# A minibinder along the strand edge of a collectin-11-like protein

The binder covers an exposed β-strand of a collectin-11-like protein from the scallop Pecten maximus, together with nearby loops and the side of a helix.

Target sequence: MTCDLGTLKWNSATVVCLDLSPYVALGYTEVCTTESVLKFVGNKVKFDVAKGSCEGDGGHLARPRTTVRWNCLKEYCFVKSREVHVWMDITDRIEEGVLLFTDNSPVPLPHYWQPGEPLASTKDSVDCVAVWSDAKQWDDLPCGNVAHYMCEIEL

Starting binder sequence: MREFEGKYRVLIFEDDTIRIYAKSGLAVIIERDGEDAVSEEELEEMIRIAEEILEELEEEAKKQ

This is the structural model for those sequences.
Amino acid sequence: MTCDLGTLKWNSATVVCLDLSPYVALGYTEVCTTESVLKFVGNKVKFDVAKGSCEGDGGHLARPRTTVRWNCLKEYCFVKSREVHVWMDITDRIEEGVLLFTDNSPVPLPHYWQPGEPLASTKDSVDCVAVWSDAKQWDDLPCGNVAHYMCEIEL
Amino acid sequence: MREFEGKYRVLIFEDDTIRIYAKSGLAVIIERDGEDAVSEEELEEMIRIAEEILEELEEEAKKQ
Repeated sequence: MTCDLGTLKWNSATVVCLDLSPYVALGYTEVCTTESVLKFVGNKVKFDVAKGSCEGDGGHLARPRTTVRWNCLKEYCFVKSREVHVWMDITDRIEEGVLLFTDNSPVPLPHYWQPGEPLASTKDSVDCVAVWSDAKQWDDLPCGNVAHYMCEIEL
Repeated sequence: MREFEGKYRVLIFEDDTIRIYAKSGLAVIIERDGEDAVSEEELEEMIRIAEEILEELEEEAKKQ
């Protein structure tokens, strides 16, 4: 469903109308970039549990494919939670130091690491990426840690 | 990001992009193509217009 601003005189604005009702039943109540819907889950679970949960909905963990999508995701992380890690769909499990989304596509630059991350000398035991909600920056964590997570369904 | 709860849930992002959500699942999004700041007066007008659009969409949905 798409609509126009019939009487709005604001330059450079685009109005998009969406029907999210199919996704609301699954907890997806937020839109990011009009191309995806998001669900924040305040349960702390291991990375693979979070990944499986999002896939069970027909989506995936949040993927910052572009700077615009990253800006949206980080704001939701910050507003929805404080002082917590939030899993994203990013690992270097296949090859150390090479960040991939779980569909094996490359994670584009820039990477928004916290200072001192990632730990360049660590073994594969620290392979999963989460956002530290307050800093809005990435941290590498053992995939067996528990964290909150955000799911994304592409529209 | 600022969030306001009323008849509709309104989100305003740092780039003055606005998201307005109805409980029904209908949503109206206003996205800017520029980076220029929007005055609070302009922002309030955008929200009012988005709410009117959302009300109309909800009325149309009830007819179907």

In this 64-residue binder, strand 4 pairs through its backbone with target residues Ser12 to Leu20. Strands 2 and 3 face target Thr29 to Val31 and the helix bearing Tyr76, while the binder's helix lies against target Trp10 and Cys17.

All structures and binding outcomes here come from computation, not measurement. Each trial mutates the parent, the best binder so far.

## 1. Leu26Ser and Glu31Asn

On strand 4, Leu26 rests against target Asp19, and Glu31 pairs with the backbone of target Thr14. For binding, these mutations are predicted to be harmful. Asn31 keeps the pairing, but Ser26 only grazes target Leu18. Lost packing or asparagine's weak preference for strands may be responsible.

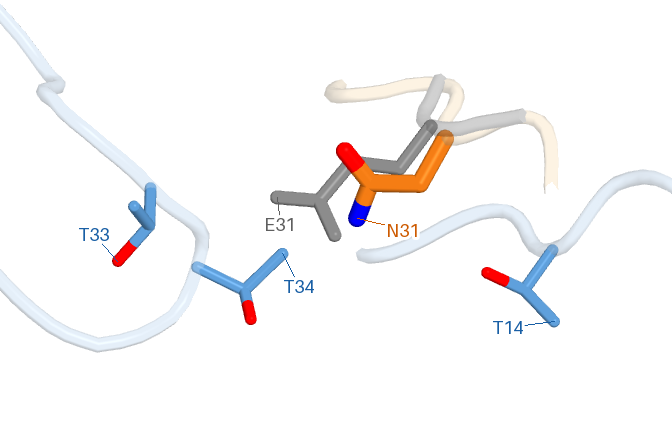
Glu31Asn beside target Thr14, Thr33 and Thr34, with the old side chain gray, the new one orange and target residues blue. The close-ups each come from a single predicted structure, whose polar contacts are dashed; the discussion ignores those that don't recur across predictions.

## 2. Arg19Val and Tyr21Leu

These strand 3 residues both hydrogen-bond to the backbone of target Val31. Tyr21 also bonds to target Tyr76 and lies against Leu20 and Glu30. The mutations are expected to be beneficial for binding, and the variant becomes the parent.

Val19 now packs against target Val31, Leu21 brushes target Leu20 and Thr29, and binder Ile30 meets target Val15. Compact nonpolar groups may suit this patch because they shed water more cheaply than polar ones.

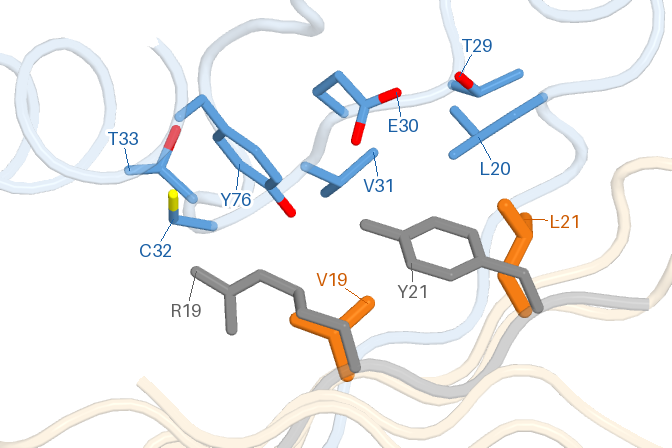
Arg19Val and Tyr21Leu near target Leu20, Glu30, Val31 and Tyr76.

## 3. Thr17Leu and Ala27Asp

Thr17, on strand 3, lightly contacts target Cys32. Ala27, on strand 4, pairs with target Leu18 and nestles against Leu20. The variant is predicted to bind far more loosely, and no reliable pose emerges. Burying a carboxylate beside leucines is a plausible cause, though Leu17 may contribute.

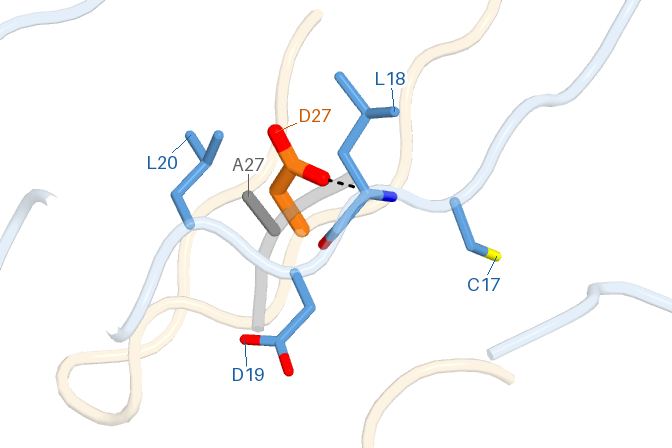
Ala27Asp beside target Cys17, Leu18, Asp19 and Leu20.

## 4. Met1Trp and Glu56Thr

The binder's terminal Met1 lies on target Tyr76 and Val79, while Glu56, in its helix, has no lasting target contact. With these mutations, the binder is predicted to rank below the parent. Trp1 retains only Tyr76, Thr56 stays unengaged, and binder Leu26 reaches target Met1. The rigid indole may fit less well, or threonine may weaken the helix.

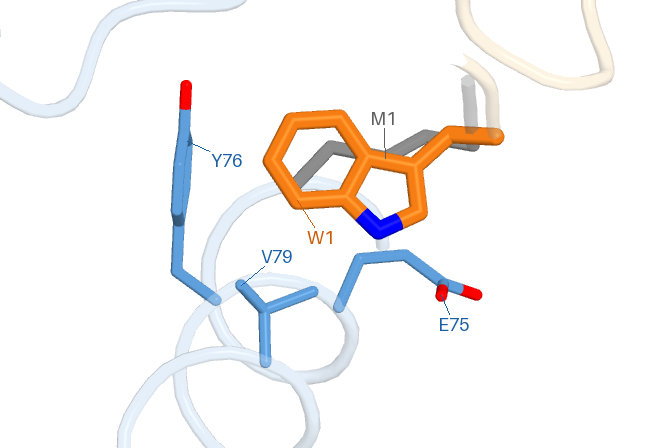
Met1Trp near target Glu75, Tyr76 and Val79.

## 5. Ser24Leu and Gly25Phe

Loop residue Ser24 skims target Ser21, and Gly25 opens strand 4 by pairing with target Leu20. With these mutations, predicted affinity falls sharply, and the binder's placement becomes uncertain. Glycine allows unusual backbone angles and close approach, so bulky replacements here may distort the entry to the strand.

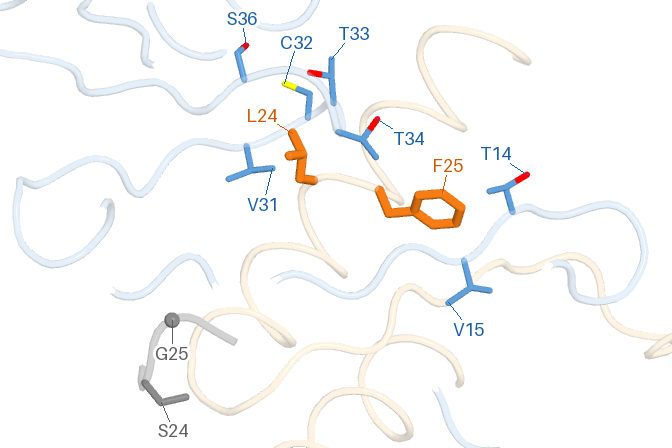
Gly25Phe and Ser24Leu overlaid on the parent's pose, with target residues including Thr14, Val15, Val31 and Thr33.

## 6. Arg9Val and Glu56Met

Arg9, on strand 2, forms a salt bridge with target Glu30 and a hydrogen bond to the backbone of target Thr29. Glu56 has no regular partner on the target. For binding, the pair is expected to be harmful. Neither replacement holds a target contact. Valine lacks arginine's reach and charge, the simplest explanation.

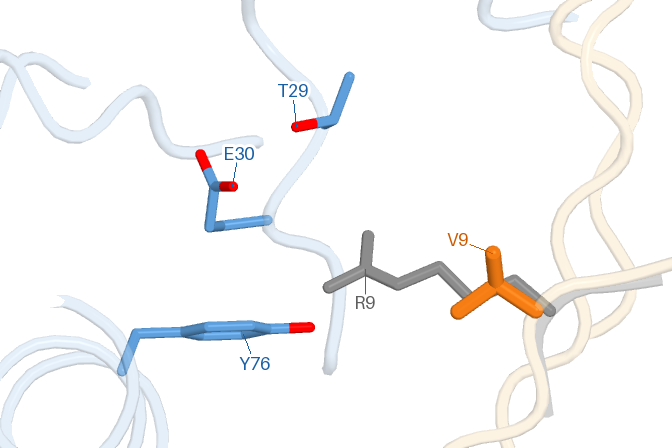
Arg9Val near target Thr29, Glu30 and Tyr76.

## 7. Leu21Val and Ile53Val

Leu21 grazes target Leu20 and Thr29, and helix residue Ile53 presses on target Cys3. Relative to the parent, the mutations are predicted to be detrimental. Val21 only brushes target Val31, and Val53 only Asp4 and Cys17. Binder Ala27 loses target Leu20 as neighboring contacts shift. Shortening both side chains may leave the interface underfilled.

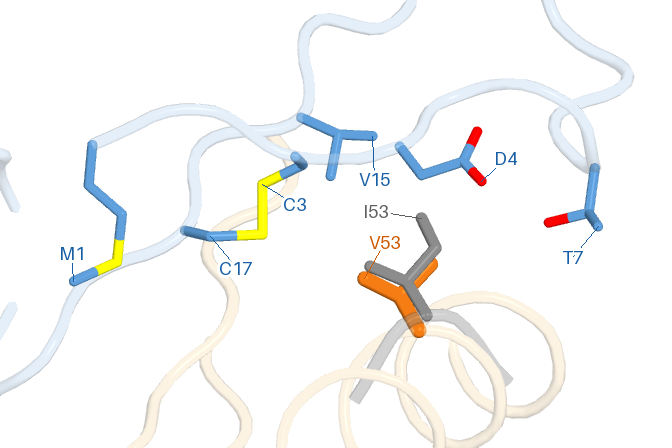
Ile53Val near target Cys3, Asp4 and Cys17.

## 8. Gly25Lys and Ile30Lys

On strand 4, Gly25 pairs with target Leu20, and Ile30 covers target Val15. This variant is predicted to be a much looser binder than the parent. Lys25 keeps the backbone bond, but Lys30 makes only glancing contact. The pose shifts, costing contacts with target Val31, Tyr76 and Val79. Losing glycine or charging a nonpolar contact could each explain this.

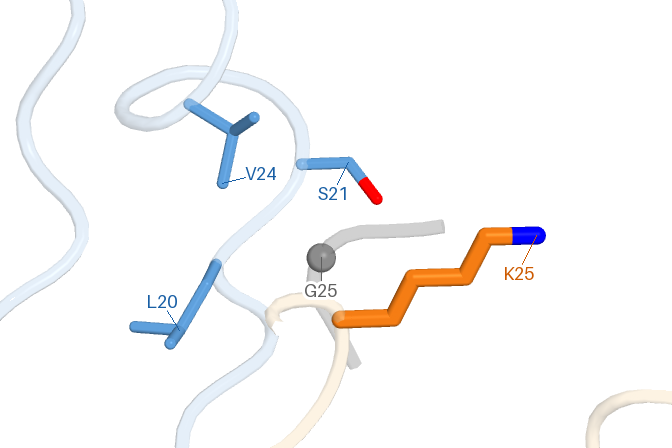
Gly25Lys beside target Leu20, Ser21 and Val24.

## 9. Leu11Tyr and Leu21Val

Leu11, on strand 2, lightly touches target Tyr76, as Leu21 does target Leu20 and Thr29. With these mutations, the binder is expected to rank alongside the parent, which is retained.

Tyr11 hydrogen-bonds to target Glu30 and Lys80 and leans on Tyr76, while Val21 remains peripheral. Binder Glu3 gains a salt bridge to target Lys80, but Ala27 again loses target Leu20. Gains and losses may cancel.

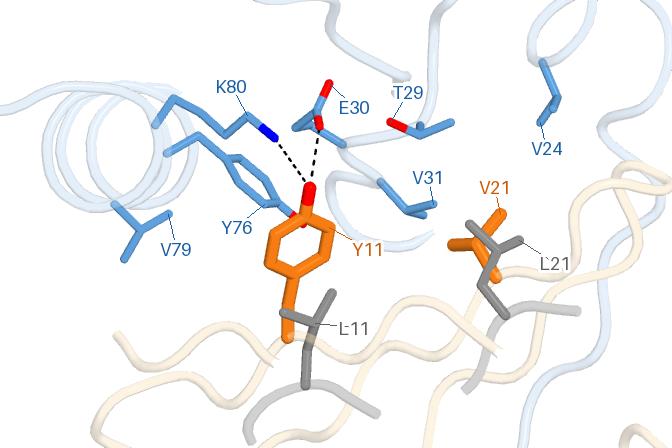
Leu11Tyr and Leu21Val near target Thr29, Glu30, Tyr76 and Lys80.

## 10. Gly25Pro and Leu26Ile

Gly25 pairs with target Leu20, and Leu26 rests on target Asp19. With these mutations, computed affinity drops steeply. Pro25 keeps the pairing and meets target Ser21, while Ile26 touches target Met1, Cys3 and Asp19. However, binder Arg9, Ala27 and Leu57 lose their respective contacts with the target's Thr29 backbone, Leu20 and Cys17. Proline may strain a site suited to glycine.

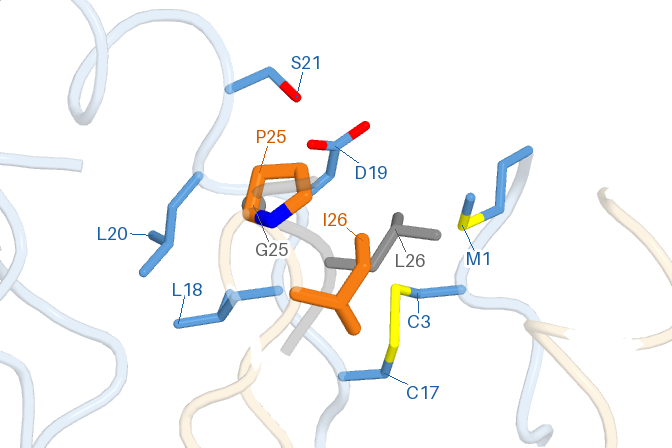
Gly25Pro and Leu26Ile near target Met1, Cys3, Asp19, Leu20 and Ser21.

## 11. Leu26Arg and Arg32Phe

Leu26 lies against target Asp19, and Arg32, farther along strand 4, skims target Ser12 and Ala13. For binding, the mutations are predicted to be inconsequential, and the parent stays. Arg26 grazes target Leu18 and Asp19 without forming a salt bridge, and binder Ala27 loses target Leu20. New packing of Phe32 on target Ala13 may compensate.

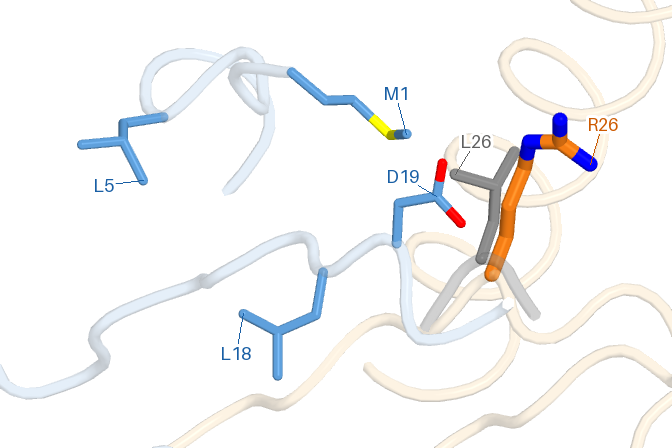
Leu26Arg near target Leu18 and Asp19.

## 12. Arg9Ile and Val19Pro

Arg9 bonds to target Thr29 and Glu30, while Val19 sits against target Val31. The mutations are expected to be very detrimental to binding, and no dependable pose is found. Isoleucine cannot replace the salt bridge, and proline, lacking an amide hydrogen, may disrupt the binder's own sheet.

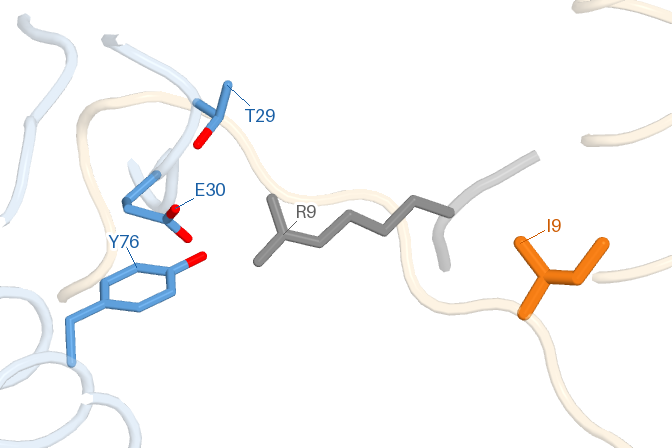
Arg9Ile overlaid on the parent's pose, near target Thr29, Glu30 and Tyr76.

## 13. Met1Leu and Leu26His

Binder Met1 spans target Tyr76 and Val79, and Leu26 contacts target Asp19. The variant is predicted to bind more loosely than the parent. Leu1 trades Tyr76 for target Glu75, His26 stays on Asp19, and binder Leu21 settles against target Thr29. Branched leucine may follow the helix surface less well than methionine, though histidine's share is unresolved.

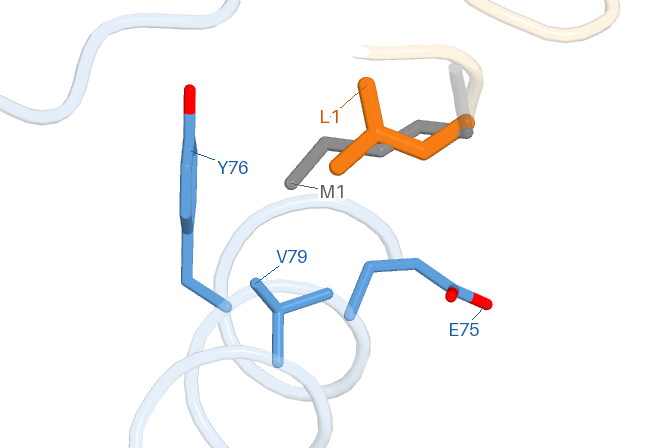
Met1Leu near target Glu75, Tyr76 and Val79.

## 14. Leu26Val and Asp33Ser

Leu26 touches target Asp19. Asp33, in the loop after strand 4, pairs with target Ser12 and rests against it. With these mutations, the binder is expected to rank below the parent. Val26 contacts target Met1 instead, and Ser33 keeps the pairing, adding a hydrogen bond to the Ser12 backbone. That bond may not repay the packing both shorter residues surrender.

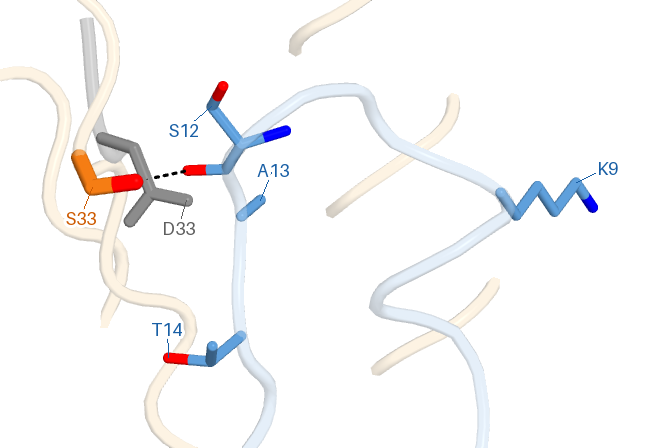
Asp33Ser near target Lys9, Ser12, Ala13 and Thr14.

## 15. Glu31Thr and Arg32Glu

Glu31 pairs with target Thr14, and Arg32 makes faint contact with target Ser12 and Ala13. With these mutations, predicted affinity rises, and the variant becomes the parent.

Thr31 preserves the pairing, while Glu32 hydrogen-bonds to target Ser12 and fits against it. Binder Phe13, Thr17 and Ile29 all reach target Thr33, although Met1, Phe13 and Ile30 lose target Val79, Tyr76 and Val15, respectively. Strand-favoring threonine and the new hydrogen bond may together seat this end of the strand better.

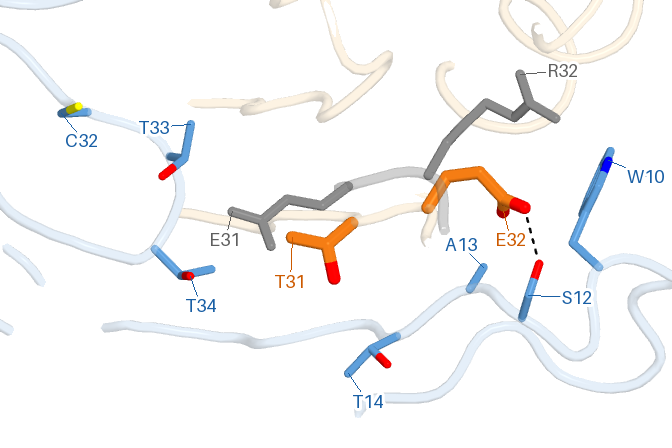
Glu31Thr and Arg32Glu near target Ser12, Ala13, Thr14 and Thr33.

## 16. Met1Ile and Glu56Lys

In this parent, binder Met1 lies on target Tyr76, and Glu56 touches target Met1. For binding, the mutations are predicted to be harmful. Ile1 contacts target Glu75 and Tyr76, but Lys56 disengages. Binder Glu42 and Ile49 also lose packing on target Trp10 and Leu8, suggesting a less well seated helix.

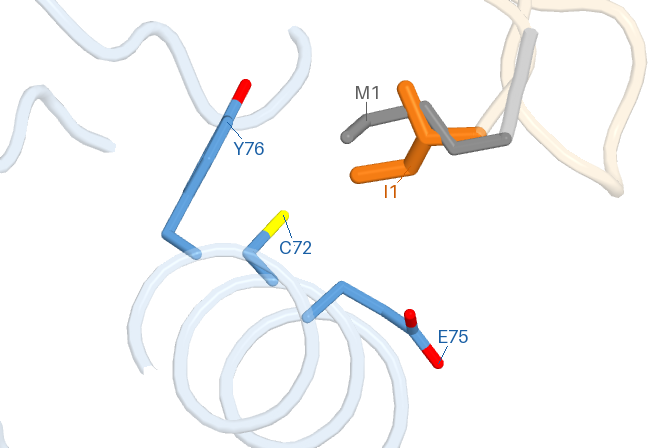
Met1Ile near target Cys72, Glu75 and Tyr76.

## The resulting binder

The best design comes from trial 15 and carries Arg19Val, Tyr21Leu, Glu31Thr and Arg32Glu. It is predicted to bind far better than the start, with a confidently modelled interface.

Final sequence: MREFEGKYRVLIFEDDTIVILAKSGLAVIITEDGEDAVSEEELEEMIRIAEEILEELEEEAKKQ

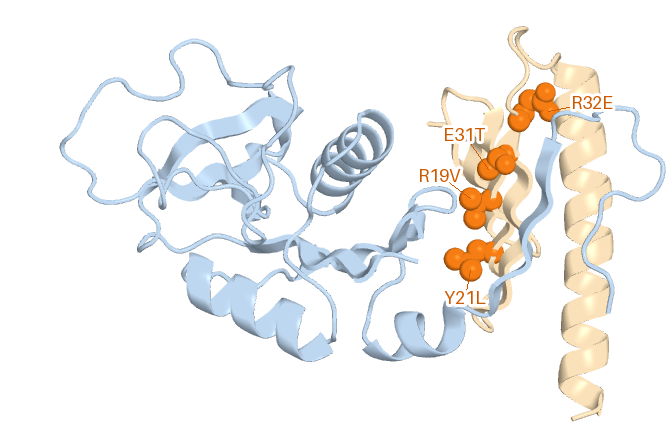
The final complex, with the target pale blue, the binder pale orange and the side chains changed from the start as orange spheres.

## What this target wants

Because the mutations come in pairs, individual preferences remain inferences. The predictions favor backbone pairing from binder positions 25, 27, 29, 31 and 33 to target Leu20, Leu18, Val16, Thr14 and Ser12. Along this strand they favor glycine at 25, leucine at 26, small nonpolar alanine at 27, strand-forming threonine at 31, and glutamate at 32 to bond with target Ser12.

Beside the strand, they favor compact nonpolar residues at binder positions 19 and 21, arginine at 9 for target Glu30, and flexible methionine at 1 for target Tyr76. Binder Phe13 covers target Cys32, Thr33 and Cys72, while the binder's helix covers target Met1, Leu8, Trp10 and Cys17, with glutamate preferred at its position 56.

The largest predicted losses accompany replacing binder Gly25, introducing charge at 27 or 30, or placing proline at 19, so these are the changes to avoid first.